Engineer: The target is the DUF2007 domain-containing protein from Candidatus Thermoplasmatota.
Target sequence: MAYAIFEIKKENENIVDEIKKDDLVSRQSIWTRDAKSLGIEGNSIFLKIEGDEEAIKKAEEILKEKAKKLEGGEKEKVNEKFIADEEKASEGIGFIFG
Starting binder, our first working design: SDEYRRAYLRRAIEVLEILLEILENRGRDRSYEGRDAISEAERLIIQMRRWLREGGSEEYFEFLRYRVRKLIRIIMAIL

Analyst: All structures and binding effects discussed here are computed predictions; none has been measured.

Engineer: If we make Glu33Gln/Asp36Glu on the binder's helix 2, do we lose predicted affinity?

Analyst: Yes, predicted affinity falls, so the working design stays. Glu33 hydrogen-bonds to the target's Ser37 and packs against its Arg33; Gln33 only grazes Arg33. Asp36 bridges the target's Lys20 and Arg33, whereas Glu36 keeps Lys20 and the Thr32 hydrogen bonds but loses the Arg33 salt bridge. Weaker charge pairing with Arg33 probably contributes.

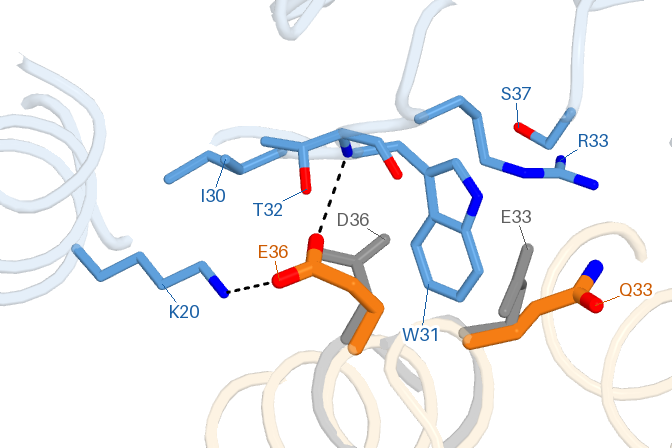
Close-up of Asp36Glu and Glu33Gln, old side chains gray, new ones orange, and target residues Lys20, Ile30, Trp31, Thr32, Arg33 and Ser37 blue. The close-ups each come from a single predicted structure, whose polar contacts are dashed; the text counts only contacts that most of the models share.

Engineer: Does Glu40Arg/Leu71Phe/Ile74Tyr compromise predicted binding relative to the working design? The first is on helix 2, the others on helix 3.

Analyst: Yes, severely, and it is dropped. All three original residues pack against the target's Trp31, and Ile74 also touches Glu86. The mutant is predicted to bind in a different pose, where none of the new side chains holds a steady contact. Which edit causes the shift can't be told.

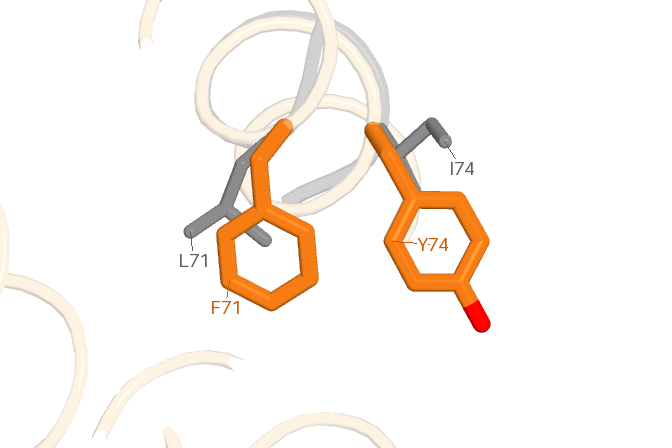
Close-up of Ile74Tyr and Leu71Phe, the old binder laid onto the new pose, with no target residue close enough to draw.

Engineer: After Glu40Arg/Tyr60Gln, on helices 2 and 3, does the predicted binding to the target go down?

Analyst: It goes down a long way, and the working design stands. Glu40 packs on the target's Trp31, and Tyr60 hydrogen-bonds to the backbone of its Arg27. For the mutant, the model finds no bound arrangement it trusts, so there are no new contacts to read. The charge reversal at 40 may matter, but the pair isn't separated.

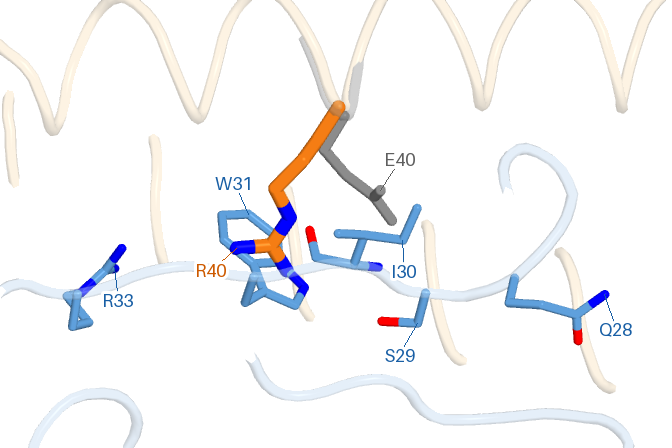
Close-up of Glu40Arg laid onto the earlier design's pose, with target Gln28, Ser29, Ile30, Trp31 and Arg33.

Engineer: Is Tyr32Val/Gln47Leu/Tyr66Phe bad news for the binder? Positions 32 and 47 are on helix 2, and 66 is on helix 3.

Analyst: It's bad news: predicted binding is worse, and nothing is kept. Tyr32 packs on the target's Thr32, Arg33 and Ile45; Val32 has no steady contact, plausibly because it is too small. Leu47 still packs on Arg27, as Gln47 does. Phe66 still packs on Glu50 but, without a hydroxyl, loses the hydrogen bond to it.

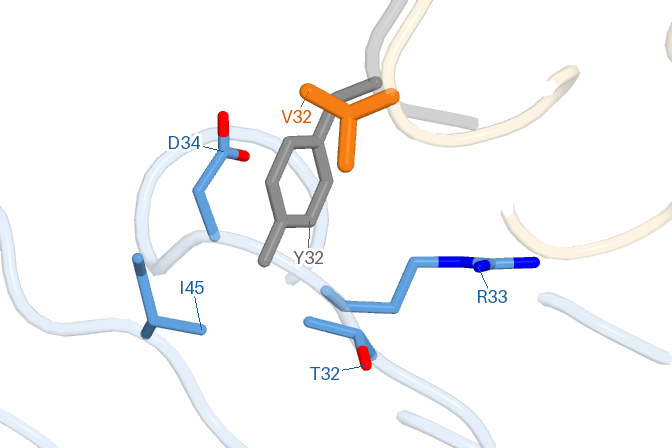
Close-up of Tyr32Val, with target Thr32, Arg33, Asp34 and Ile45.

Engineer: Claim: the Ile46Arg/Gln47Asp mutant, changed on helix 2, is a better predicted binder than the working design. Agree or disagree?

Analyst: Agree, it is predicted to bind better, and both edits carry forward. Ile46 has no steady target contact; Arg46 hydrogen-bonds to the target's Ser26, side chain and backbone alike. Asp47 still packs on Arg27. Nearby, the binder's Arg50 gains a salt bridge with the target's Asp23. A polar side chain at 46 probably suits Ser26 better than a greasy one.

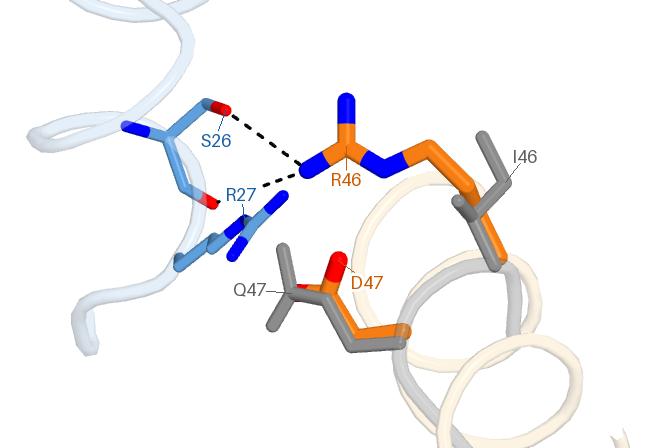
Close-up of Gln47Asp and Ile46Arg, with target Ser26 and Arg27.

Engineer: If we make Ser39Asp/Arg43Tyr/Leu71Val, do we lose predicted affinity? Two edits are on helix 2, the last on helix 3.

Analyst: Yes, a great deal, and the working design is unchanged. Yet Asp39 gains a salt bridge with the target's Lys20, which Ser39 only grazes, and Val71 still packs on Trp31. Tyr43 keeps Lys20 and Ser26 but loses Arg43's packing on Ile30. Elsewhere, Tyr32 loses its hydrogen bond to Thr32. These contacts don't explain so large a drop.

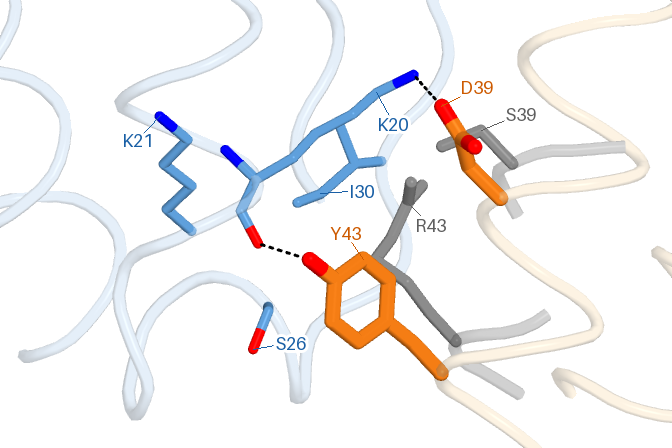
Close-up of Arg43Tyr and Ser39Asp, with target Lys20, Lys21, Ser26 and Ile30.

Engineer: Does Val15Gly/Ser39Ala/Glu40Arg compromise predicted binding? Val15 is on helix 1, the other two on helix 2.

Analyst: Yes, heavily; all three edits are discarded. Val15 has no steady target contact, Ser39 just brushes Lys20, and Glu40 packs on Trp31. The mutant has no bound pose the model can stand behind. Arg40 again reverses a charge, but its share can't be separated from the others.

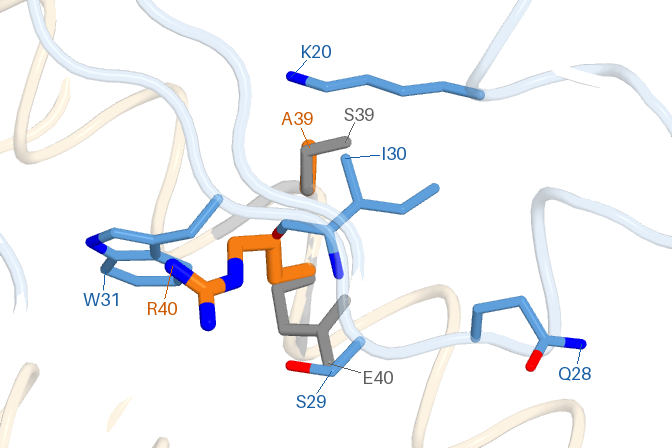
Close-up of Glu40Arg and Ser39Ala laid onto the earlier design's pose, with target Lys20, Gln28, Ser29, Ile30 and Trp31.

Engineer: After Phe63Arg/Arg67Leu/Lys70His, all on helix 3, does predicted binding go down?

Analyst: Yes, by a large margin, so the working design remains. Phe63 packs on the target's Met1, Gln28, Ser29, Glu50 and Gly51. Arg67 hydrogen-bonds to the backbone of Arg27, and Lys70 makes a salt bridge with Glu50. The mutant gives no reliable pose. Putting a charge where an aromatic ring packs is one plausible problem among three.

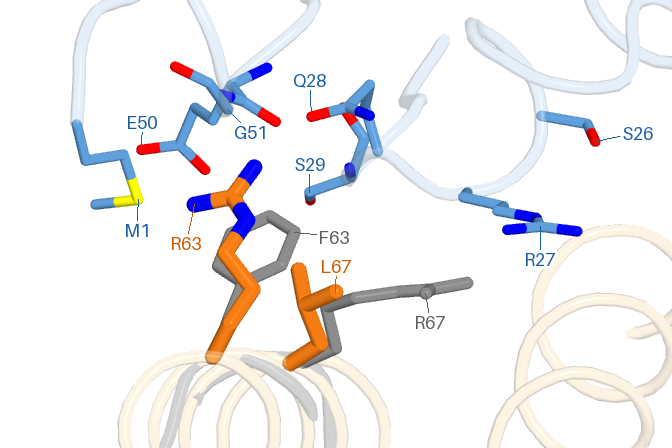
Close-up of Phe63Arg and Arg67Leu laid onto the earlier design's pose, with target Met1, Ser26, Arg27, Gln28, Ser29, Glu50 and Gly51.

Engineer: Is Asp36Ser/Phe63Tyr/Ile74Ser bad news for predicted binding? That is one edit on helix 2 and two on helix 3.

Analyst: Very bad news, and none is retained. Asp36 pairs with the target's Lys20 and Arg33, Phe63 packs around Met1 and Gly51, and Ile74 packs on Trp31 and Glu86. The predicted pose changes, and all three replacements lack steady contacts. Serine at 36 has no charge to offer Lys20 and Arg33, a likely part of the loss.

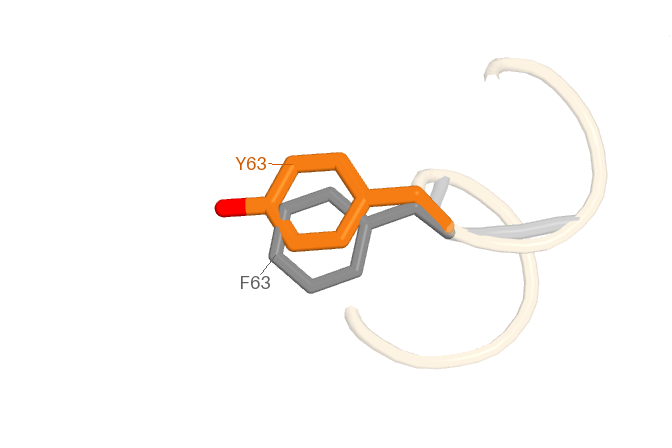
Close-up of Phe63Tyr, the old binder laid onto the new pose, with no target residue close enough to draw.

Engineer: Claim: Tyr32Arg/Arg46Glu/Ile74Phe gives a better predicted binder. Agree or disagree? Positions 32 and 46 are on helix 2, 74 on helix 3.

Analyst: Disagree; it is predicted to bind far worse, and the working design holds. Tyr32 packs on the target's Thr32, Arg33 and Ile45, Arg46 hydrogen-bonds to Ser26, and Ile74 packs on Trp31 and Glu86. No trustworthy pose emerges for the mutant. Arg32 would bring positive charge towards the target's Arg33, which may hurt.

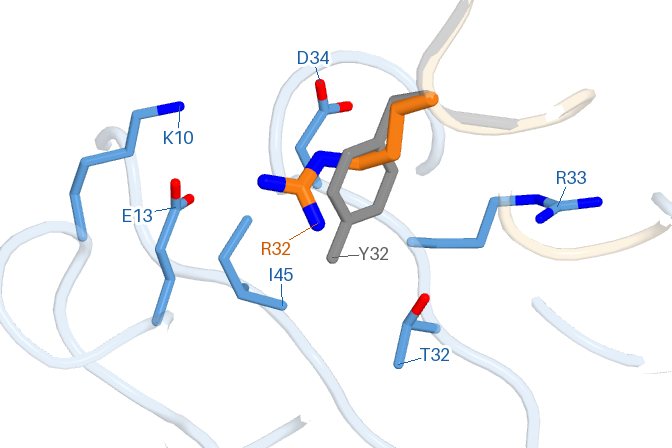
Close-up of Tyr32Arg laid onto the earlier design's pose, with target Lys10, Glu13, Thr32, Arg33, Asp34 and Ile45.

Engineer: If we make Tyr66Arg/Arg67Gln/Arg73Asn along helix 3, do we lose predicted affinity?

Analyst: Yes, much of it, and the edits go no further. Tyr66 packs on the target's Met1 and Glu50 and hydrogen-bonds to Glu50. Arg67 hydrogen-bonds to the backbone of Arg27 and packs on Gln28 and Ser29; Arg73 makes only light contact. The model can't place the mutant with confidence, and the contacts don't single out a culprit.

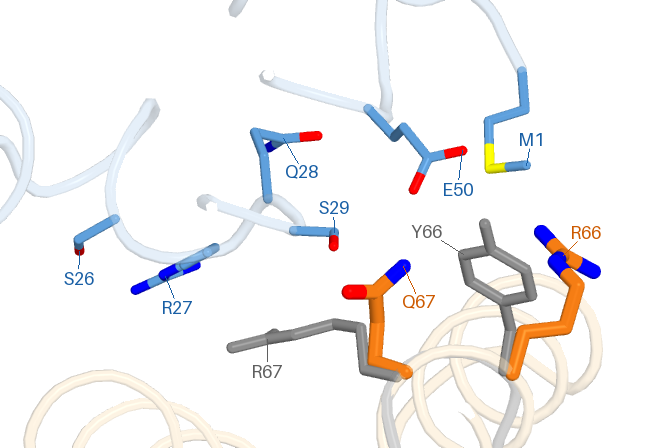
Close-up of Arg67Gln and Tyr66Arg laid onto the earlier design's pose, with target Met1, Ser26, Arg27, Gln28, Ser29 and Glu50.

Engineer: Does Glu33Asn/Asp36Ile/Arg67Gln compromise predicted binding? The first two are on helix 2, the third on helix 3.

Analyst: Yes, drastically; we keep the working design. Glu33 packs on the target's Arg33 and hydrogen-bonds to Ser37, Asp36 pairs with Lys20 and Arg33, and Arg67 holds the Arg27 backbone. The mutant's pose is too uncertain to interpret. Two acids facing basic residues are gone, which probably costs binding.

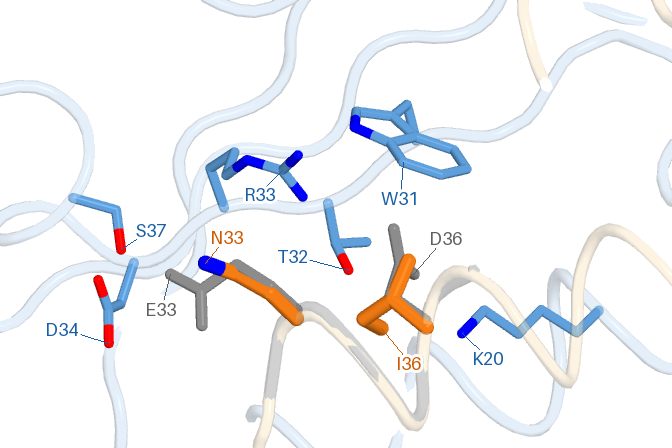
Close-up of Asp36Ile and Glu33Asn laid onto the earlier design's pose, with target Lys20, Trp31, Thr32, Arg33, Asp34 and Ser37.

Engineer: After Tyr8Trp/Tyr32Leu/Trp51Tyr, on helix 1 and twice on helix 2, does predicted binding go down?

Analyst: No, it goes up, and all three edits join the working design. Tyr8 packs on the target's Phe97; Trp8 packs on Ile96 and hydrogen-bonds to its backbone. Leu32 gives up Tyr32's hydrogen bond to Thr32 but packs on Arg33 and Asp34. Position 51 has no steady contact before or after. The new Trp8 contacts may help, though the edits aren't isolated.

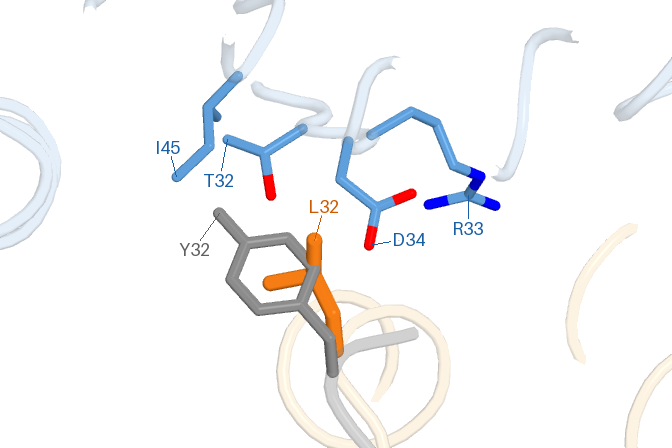
Close-up of Tyr32Leu, with target Thr32, Arg33, Asp34 and Ile45.

Engineer: Is Arg43Ala/Ile72Met/Ala77Gln bad news for predicted binding? Arg43 is on helix 2, the others on helix 3.

Analyst: Yes, seriously bad, and the working design survives intact. Arg43 packs on the target's Ser26 and Ile30 and hydrogen-bonds to the Ile30 backbone. Ile72 packs on Ile93 and Ile96, while Ala77 merely skims Lys88 and Ala89. The mutant yields no convincing pose. Alanine is too short to replace what arginine does at 43, a likely factor.

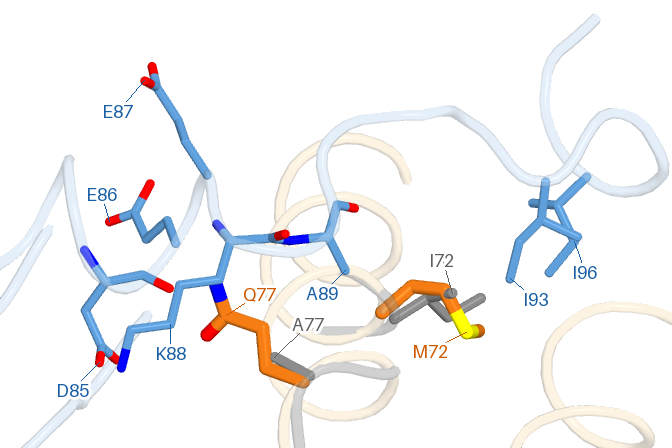
Close-up of Ile72Met and Ala77Gln laid onto the earlier design's pose, with target Asp85, Glu86, Glu87, Lys88, Ala89, Ile93 and Ile96.

Engineer: Claim: the Arg69Leu/Lys70Leu mutant, changed on helix 3, is a better predicted binder than the working design. Agree or disagree?

Analyst: Disagree; it is predicted to bind worse, and both edits are rejected. Leu69 still packs on the target's Phe97, as Arg69 does. Leu70 still packs on Trp31 and Glu86, but Lys70's salt bridges with Glu50 and Glu86 vanish. Losing that positive charge between two acids is the likelier cost.

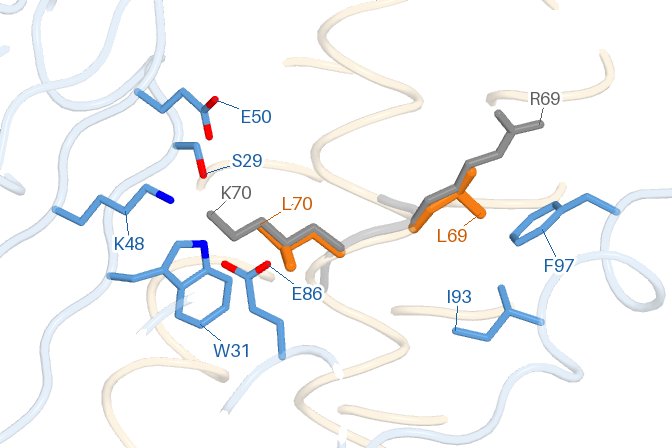
Close-up of Lys70Leu and Arg69Leu, with target Ser29, Trp31, Lys48, Glu50, Glu86, Ile93 and Phe97.

Engineer: If we make Phe63Asp/Arg67Ser/Lys70Glu on helix 3, do we lose predicted affinity?

Analyst: Yes, the predicted loss is large, and the working design stays put. Phe63 packs on the target's Met1, Gln28, Glu50 and Gly51, Arg67 holds the Arg27 backbone, and Lys70 pairs with Glu50 and Glu86. The model offers no firm pose for the mutant. Glu70 would face those two acids with like charge, a probable contributor.

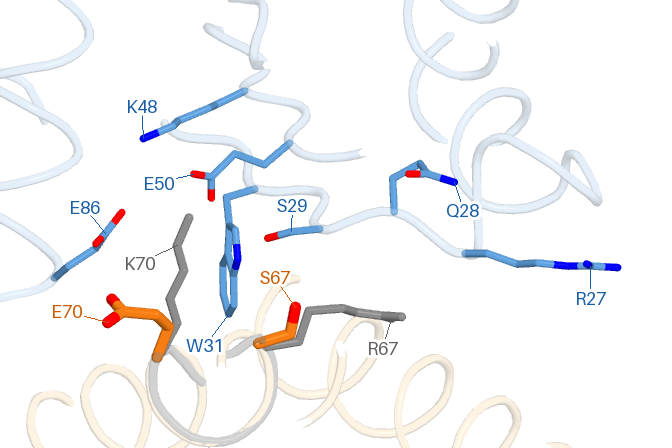
Close-up of Lys70Glu and Arg67Ser laid onto the earlier design's pose, with target Arg27, Gln28, Ser29, Trp31, Lys48, Glu50 and Glu86.

Engineer: Does Asp36Glu/Arg46His/Phe63Ala compromise predicted binding? Two edits are on helix 2 and one on helix 3.

Analyst: Yes, badly, so none is adopted. Asp36 pairs with the target's Lys20 and Arg33, Arg46 hydrogen-bonds to Ser26, and Phe63 packs on Met1, Gln28, Glu50 and Gly51. Again the predicted pose can't be relied on. Ala63 is far smaller than phenylalanine and probably leaves that patch poorly covered.

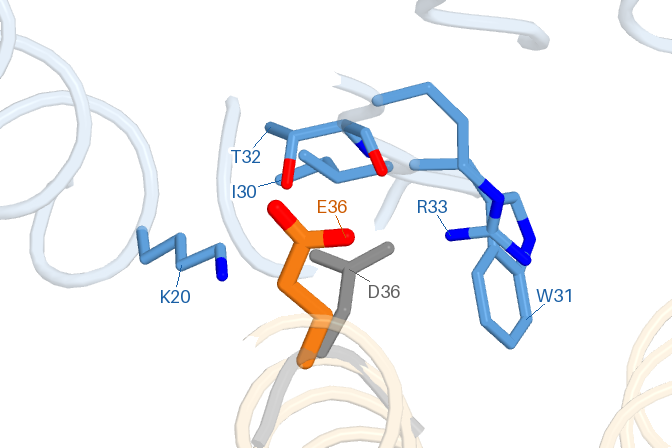
Close-up of Asp36Glu laid onto the earlier design's pose, with target Lys20, Ile30, Trp31, Thr32 and Arg33.

Engineer: After Glu24Leu/Tyr60Glu/Leu71Ala, on helix 1 and twice on helix 3, does predicted binding go down?

Analyst: No, it rises, and all three edits are carried forward. Positions 24 and 60 lack steady target contacts before and after, and Ala71 still packs on Trp31. Elsewhere, Arg67 adds packing on the target's Arg27, while Trp8 and Arg69 lose their packing on Ile96 and Phe97. The contacts don't clearly explain the gain.

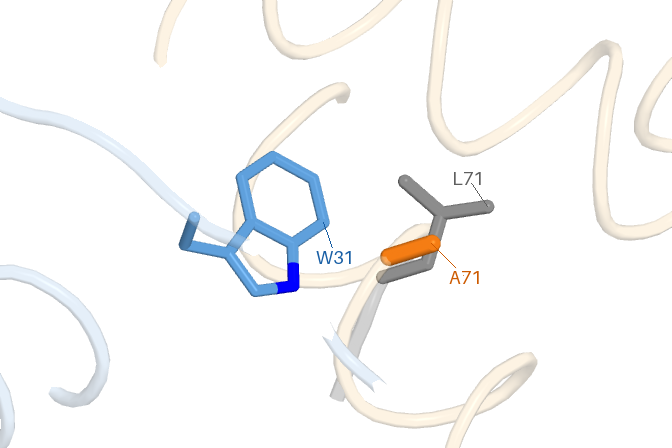
Close-up of Leu71Ala, with target Trp31.

Engineer: Which design is best overall?

Analyst: This last mutant, predicted to bind far better than the start. It carries Tyr8Trp, Glu24Leu, Tyr32Leu, Ile46Arg, Gln47Asp, Trp51Tyr, Tyr60Glu and Leu71Ala.
Final design: SDEYRRAWLRRAIEVLEILLEILLNRGRDRSLEGRDAISEAERLIRDMRRYLREGGSEEEFEFLRYRVRKAIRIIMAIL

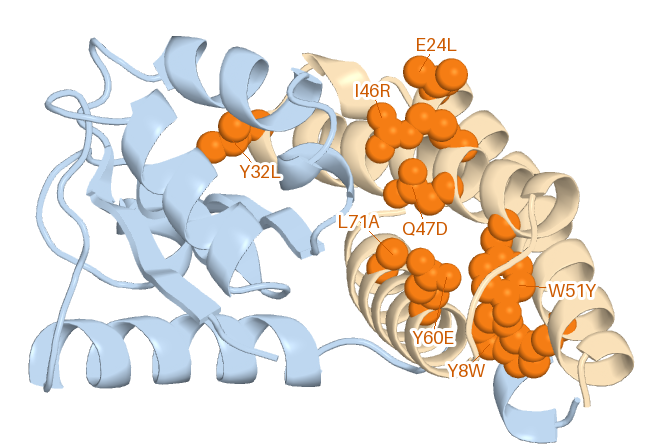
The whole final complex, target pale blue and binder pale orange, with side chains that differ from the start as orange spheres.

Engineer: What does this target want from a binder?

Analyst: The predictions favor acids on helix 2 facing the target's Lys20 and Arg33: Asp36 above all, with Glu33 beside it. Every replacement tried at either position ranks worse, though always in company. Further along, they favor arginine at 43 and 46, reaching Ser26 and the nearby backbone.

On helix 3, they favor phenylalanine at 63 against Met1, Gln28 and Gly51, tyrosine at 66 by Glu50, arginine at 67 on the Arg27 backbone, and lysine at 70 between Glu50 and Glu86. Around Trp31, keep Glu40 and Ile74; position 71 accepts a small alanine.

Avoid reversing charge at 40 or 70, and avoid shrinking or charging position 63. Position 32 tolerates leucine, while valine and arginine appear only in weaker mutants. Because most edits came in groups, these are leanings, not proven rules for single residues.